# Tuning a nanobody against a polyketide cyclase

An aspartate keeps company with a cluster of aromatic side chains in this site, on a polyketide cyclase from Alphaproteobacteria. The binder was a nanobody, and each variant was compared with the running best. No assay was run: every structure and outcome here came from a prediction model.

Target: MTIKLPKAIEAYFEADRTGSPDAIAATFTENGAVKDKGKTHKGREAIHAWMADEAQQYSYTVEPFLITTENGKTQVTAHAAGDFPGSPIDLRFFFVLASDKVADWRSPYDTVS

Starting nanobody: EVQLVESGGGLVQPGGSLRLSCVGSGRFDRVNAVGWYRQAPGQEPEFLARITSSGRTNYADSVKGRFTISRDLAKSTVYLQMDYLKPEDTAVYYCNAEVNRFQPDAWGQGTQVTVSS

A model of the two together, with the target as the first chain:
Amino acid sequence: MTIKLPKAIEAYFEADRTGSPDAIAATFTENGAVKDKGKTHKGREAIHAWMADEAQQYSYTVEPFLITTENGKTQVTAHAAGDFPGSPIDLRFFFVLASDKVADWRSPYDTVS
Amino acid sequence: EVQLVESGGGLVQPGGSLRLSCVGSGRFDRVNAVGWYRQAPGQEPEFLARITSSGRTNYADSVKGRFTISRDLAKSTVYLQMDYLKPEDTAVYYCNAEVNRFQPDAWGQGTQVTVSS
């Protein structure tokens, strides 16, 4: 399934595919934030550190197949598959964009009970 | 599936020390972080300490300087060294694993620590 993504979100998924913490951090605004598992990682240095702990442990693909935008907030649903526990799964990612960058990114498990 | 088993709890006098162990199984070597929480009866769980896969550590202000988190990768074990224990440290202590961004956290069943004369 091919979907059109805003440039900032497309850049995020391209960077995520490389697994590069530097590339992922660069897709955010200077003061952008990642919200994951009840924790906030604000600024590119913090985002770099967050991704360095994540991406290097698993090999996976993430393929967006649905996008919904409401009130300036964008939800993207993607199929994730790889060597992580519980693979494969469909995940919802939440974005707030500023110009051509991601201002806020919330993981599917930010509010894990 | 990641499973966690805590041990090392018990009764200790004020000012004493304990070392808690969290032994992991499954893909424990591939989790993003392992940490410790505690919960006293009638209270919300309190974050204490975590160590990430890269070895970075974080501590709650309430325990900084008294508690130390460390790991032994060969034994699939994370430790919480607790020094200068106070009656206020009495609680059930839980090991927590942040498995990855695609999974909910894993939790152990807890170990009781009682600090009393």

Numbering runs sequentially along each chain, without an antibody scheme. At the start, the nanobody's CDR3 reached that aspartate, target D16, while CDR1 and CDR2 met target D53, E54 and Q57.

## 1. N32R

N32 in CDR1 hydrogen-bonded to target E54 and Q57. The arginine variant outperformed the start in silico and became the running best. R32 formed salt bridges with target D36 and E54, suggesting that a long, positive side chain suited this acidic pair.

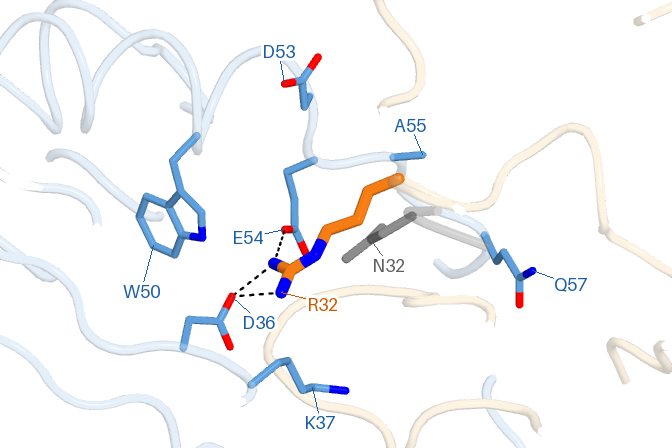
N32R near target D36, E54 and Q57, with the old side chain gray, the new one orange and target residues blue. Dashes in these pictures mark polar contacts in a single prediction; the text counts only contacts that most of the models share.

## 2. R56Y

R56 in CDR2 made a salt bridge with target D53. With tyrosine, predicted binding was weaker. Y56 found no lasting contact, and binder T52 lost its hydrogen bond to D53. These losses need not be the cause, since the bulky ring may itself have fitted poorly.

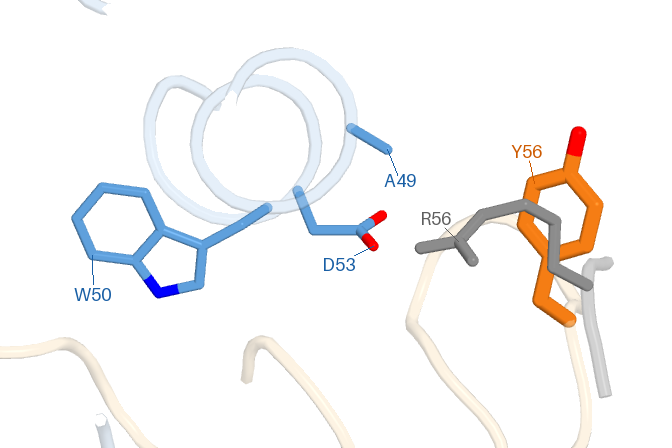
R56Y beside target A49, W50 and D53.

## 3. N100D

N100 in CDR3 only grazed target K37, E54, A55 and Y60. Aspartate underperformed badly in silico, and the model could not place the nanobody reliably. The shape hardly changed, so a plausible culprit was the new negative charge near target E54.

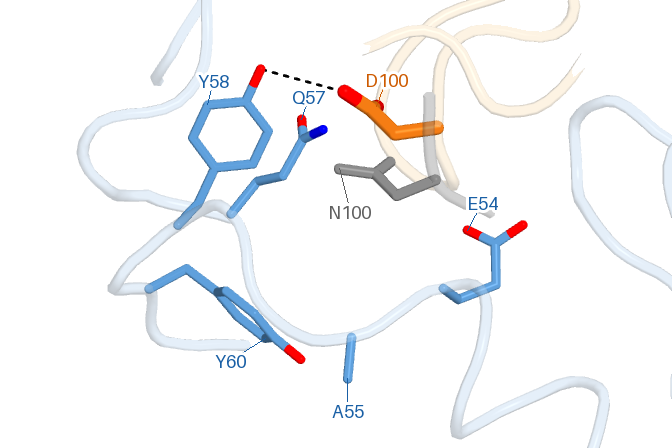
N100D near target E54, A55 and Y60.

## 4. R101K

R101 in CDR3 paired with target D16 and E54 and lay against W50, M51 and W105. Lysine reduced predicted binding. It kept the D16 salt bridge but lost the one to E54, along with the W50 and M51 contacts. Arginine's broad, flat guanidinium group probably spanned this site better than a compact amine.

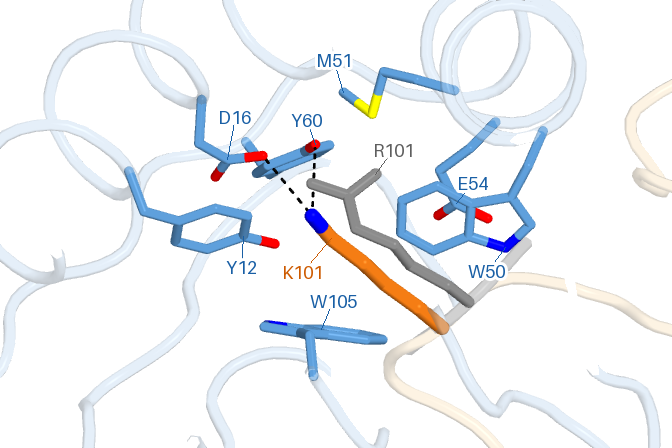
R101K among target D16, W50, M51, E54 and W105.

## 5. R32L

R32 in CDR1 bridged target D36 and E54. The predicted effect of leucine was strongly negative, and no dependable binding pose emerged. A hydrophobic side chain likely left those carboxylates without a partner.

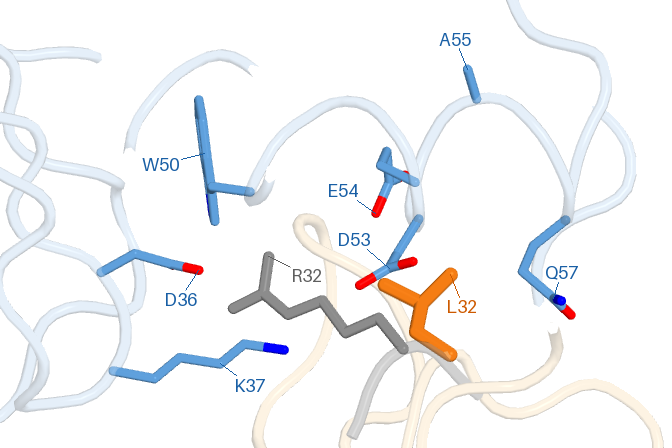
R32L near target D36 and E54.

## 6. V99I

V99 in CDR3 rested against target Q57. Isoleucine left predicted binding unchanged, so valine stayed. I99 merely brushed target A55 and Q57, and binder R101 lost its E54 salt bridge. The extra carbon apparently found nothing useful to fill.

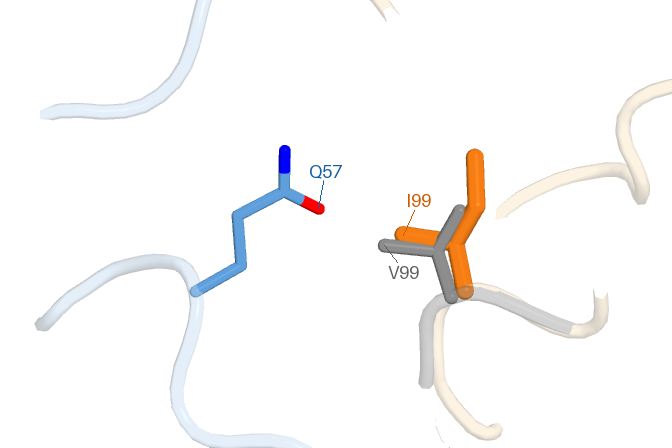
V99I beside target Q57.

## 7. Q103S

Q103 in CDR3 leaned on target Y58 and hydrogen-bonded through its backbone to target K37. Serine improved predicted binding and joined N32R in the running best.

S103 kept the K37 bond and added one to the backbone of target P85. Meanwhile, binder R30 engaged target Q57, Y58 and D83, as binder R27 and V99 let go of Q57. Either the new bond or this rearrangement could account for the gain.

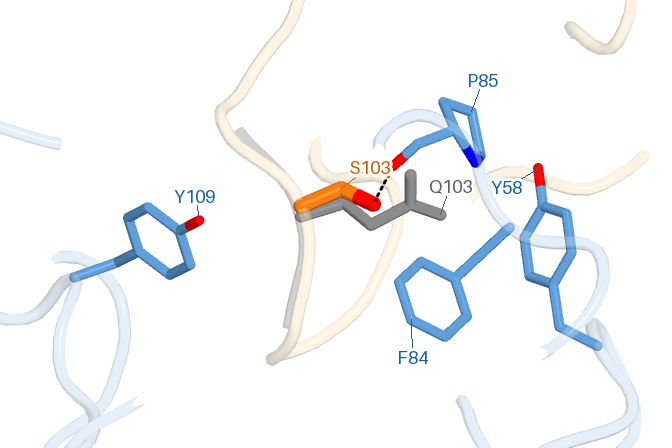
Q103S near target Y58, F84 and P85.

## 8. S54F

S54 in CDR2 hydrogen-bonded to target D53 through both side chain and backbone. The predicted effect of phenylalanine was neutral, and it was not kept. The ring settled against target A52 and D53 while the backbone bond survived, so packing may have offset the missing hydroxyl.

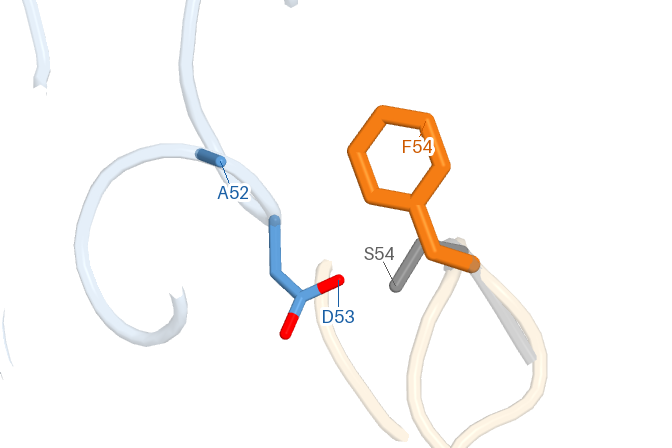
S54F beside target A52 and D53.

## 9. R56T

R56 in CDR2 still formed its salt bridge with target D53. Threonine performed about equally in silico, and arginine stayed. Like tyrosine, T56 made no persistent contact and cost binder T52 its hydrogen bond. The salt bridge therefore looked dispensable, and the contacts did not explain why tyrosine fared worse.

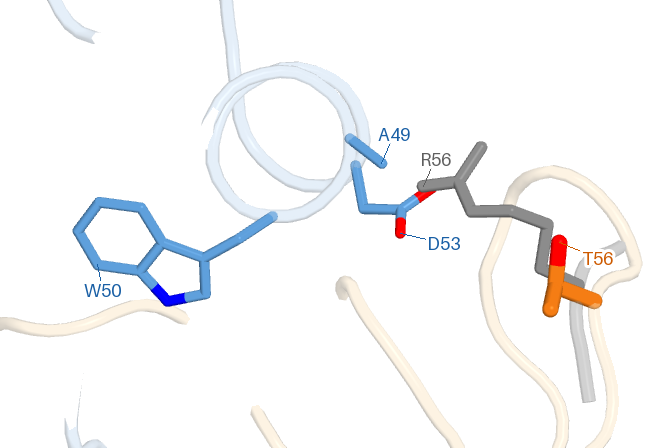
R56T beside target A49, W50 and D53.

## 10. R27V

R27 in CDR1 hydrogen-bonded to the backbone of target D83. Predicted binding held steady with valine, which was not carried forward. V27 touched target P85 instead. R27 had already switched partners between variants, consistent with a loose, peripheral role.

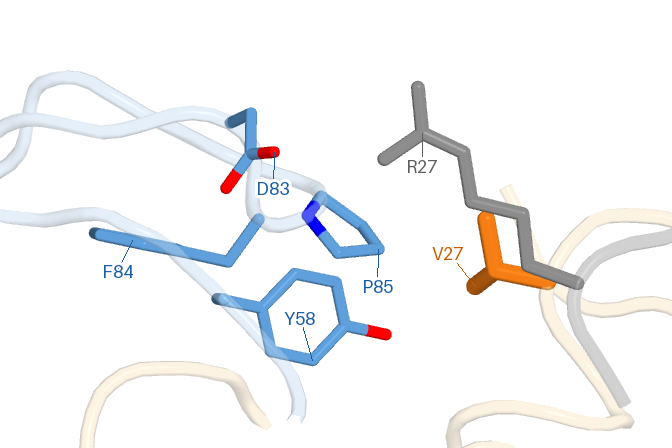
R27V near target D83 and P85.

## 11. S53T

S53 in CDR2 hydrogen-bonded to target D53 and Q57. Threonine left predicted binding about the same and was set aside. T53 only skimmed those residues, which suggested that serine's hydrogen bonds contributed little overall.

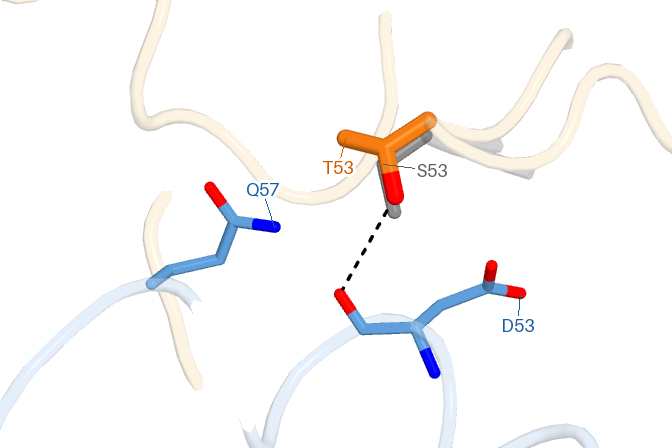
S53T beside target D53 and Q57.

## 12. D105G

D105 in CDR3 formed a salt bridge with target K37. The glycine variant underperformed in silico. The bridge vanished, binder S103 lost its bond to target P85, and binder R32 ended up near the like-charged K37. The aspartate may have both balanced that lysine and steadied the loop, which glycine would make more flexible.

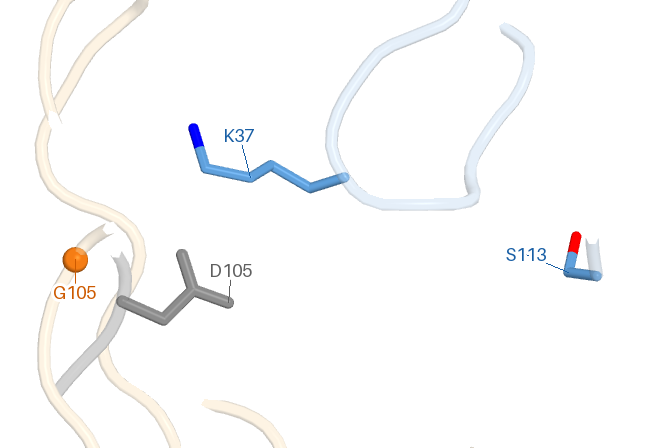
D105G near target K37 and S113.

## 13. S53R

S53 in CDR2 still hydrogen-bonded to target D53 and Q57. With arginine, predicted binding was stronger, and the running best became N32R+Q103S+S53R.

R53 retained bonds to Q57 and the D53 backbone while also lying against Q57, although some contacts elsewhere disappeared. Its length probably allowed packing and hydrogen bonding together. Positive charge may also have suited this acidic helix, though R53 formed no salt bridge.

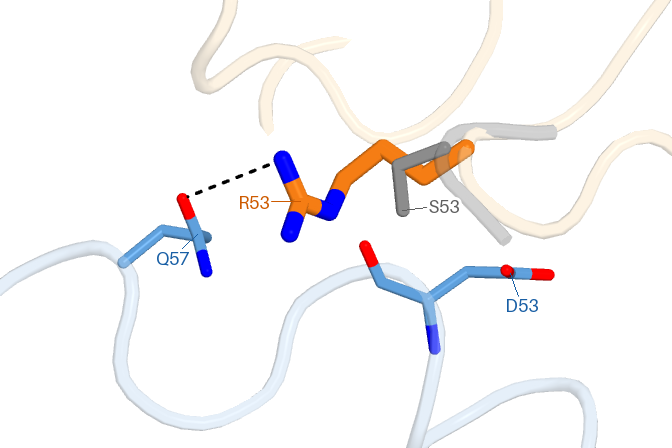
S53R beside target D53 and Q57.

## 14. R32S

R32 in CDR1 paired with target D36 and E54, despite sitting close to the positive target K37. Serine reduced predicted binding. S32 still touched target D53 and E54, but both salt bridges went, and binder R101 lost a hydrogen bond to target Y12. Escaping K37 apparently did not repay those losses.

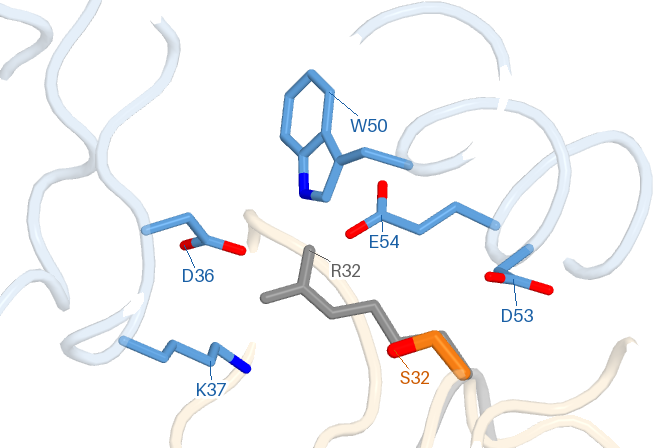
R32S near target D36, K37, D53 and E54.

## 15. R32N

This mutation restored the starting asparagine in place of the arginine bridging target D36 and E54. Predicted binding was much weaker. N32 hydrogen-bonded to target E54 and the A55 backbone, while binder R30 and R53 each lost a contact with target Q57. Neutral hydrogen bonds seemed a poor substitute for the charge pairs.

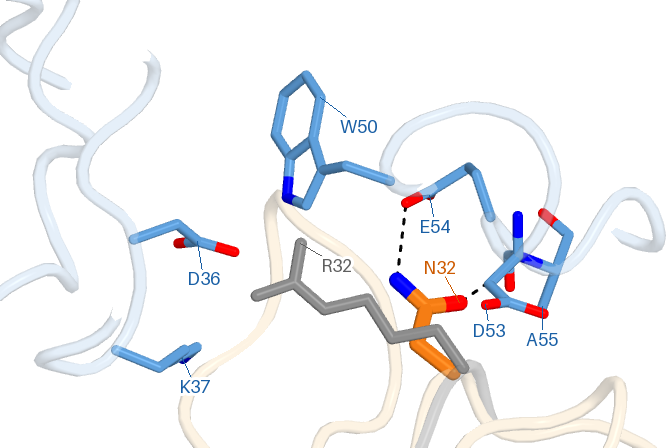
R32N near target D36, E54 and A55.

## 16. R30N

R30 in CDR1 lay against target Q57 and Y58 and hydrogen-bonded to the Q57 backbone. Asparagine had a large negative predicted effect. N30 kept only the packing against Q57, probably because it was too short to do more. Binder R27 picked up contacts with target Q57, Y58 and D83, but they did not rescue the variant.

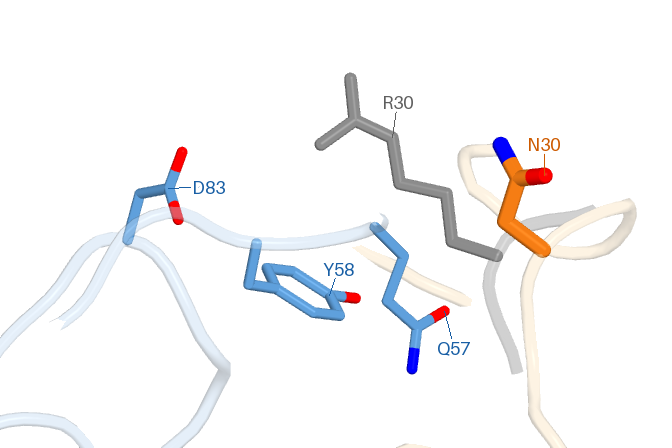
R30N near target Q57, Y58 and D83.

## 17. F102Y

F102 in CDR3 nestled among target Y60, V62, A80, F84, L91 and F93. With tyrosine, predicted binding was unchanged, so phenylalanine stayed. Y102 preserved the packing and added a hydrogen bond to target D16. The cost of taking a hydroxyl out of water may have cancelled that gain.

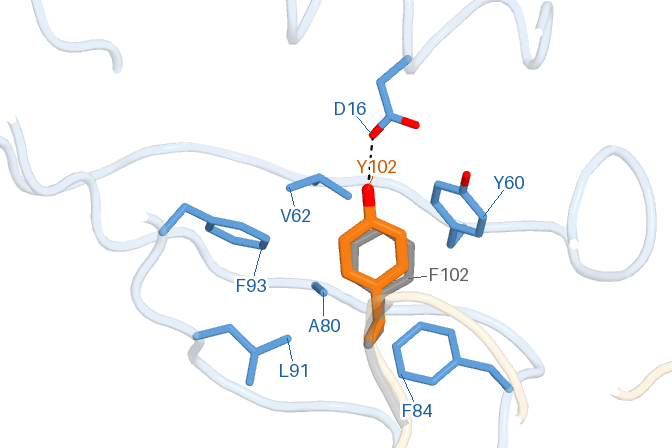
F102Y among target D16, Y60, V62, F84, L91 and F93.

## 18. R53F

R53 in CDR2 combined packing against target Q57 with hydrogen bonds to Q57 and the D53 backbone. Phenylalanine underperformed the running best in silico. F53 touched both residues but hydrogen-bonded to neither, so bulk alone seemed unable to reproduce arginine's advantage.

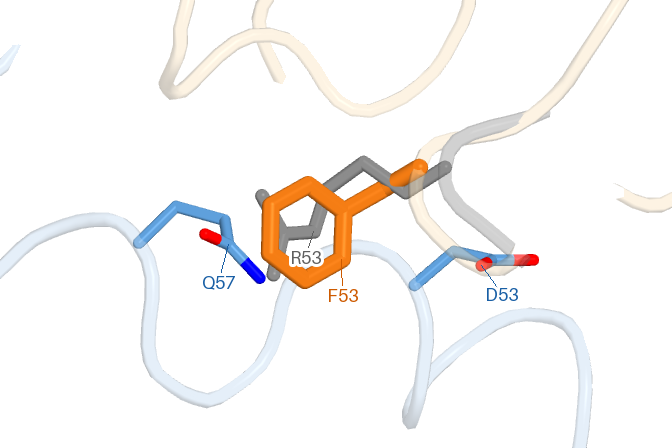
R53F beside target D53 and Q57.

## 19. R32T

R32 in CDR1 held its salt bridges to target D36 and E54. The predicted effect of threonine was negative. Like serine, it touched target D53 and E54 without pairing with either acid, again pointing to charge and reach. The contacts did not clearly explain why these small alcohols cost less than asparagine.

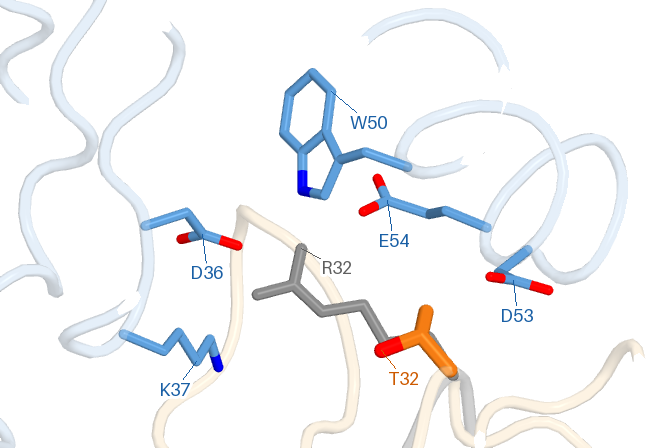
R32T near target D36, D53 and E54.

## What this target wants

The best design overall was N32R+Q103S+S53R. It far outperformed the start in silico and had a confidently modelled interface.

Final nanobody: EVQLVESGGGLVQPGGSLRLSCVGSGRFDRVRAVGWYRQAPGQEPEFLARITRSGRTNYADSVKGRFTISRDLAKSTVYLQMDYLKPEDTAVYYCNAEVNRFSPDAWGQGTQVTVSS

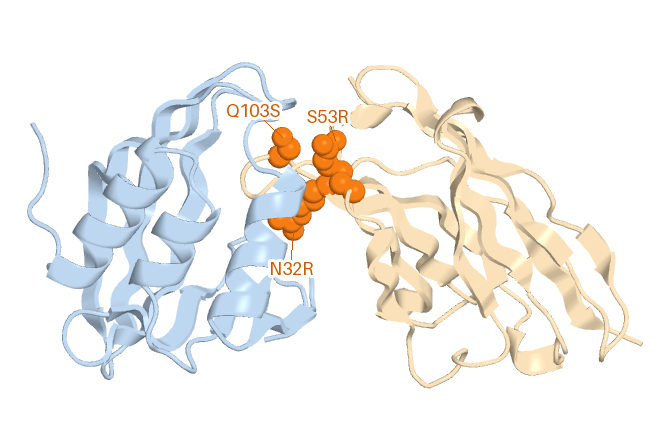
The final complex, with the target pale blue, the binder pale orange and the side chains changed from the start as orange spheres.

The predictions favor arginine at four binder positions: R32 between target D36 and E54, R101 between target D16 and E54, R30 along target Q57 and Y58, and R53 against target Q57. Charge alone seemed insufficient at 101, where lysine fell short.

In CDR3, they also favor a small serine at 103 near the target P85 backbone and an aspartate at 105 facing target K37. An aromatic ring at 102 filled the hydrophobic pocket, with phenylalanine and tyrosine doing equally well. Binder positions 27, 54 and 99 tolerated the substitutions tried, and 56 accepted threonine but not tyrosine.

The predictions argue most strongly against an acid at binder position 100, a neutral residue at 32 (especially leucine or asparagine) and shortening R30 to asparagine. Phenylalanine at 53 and glycine at 105 were also disfavored.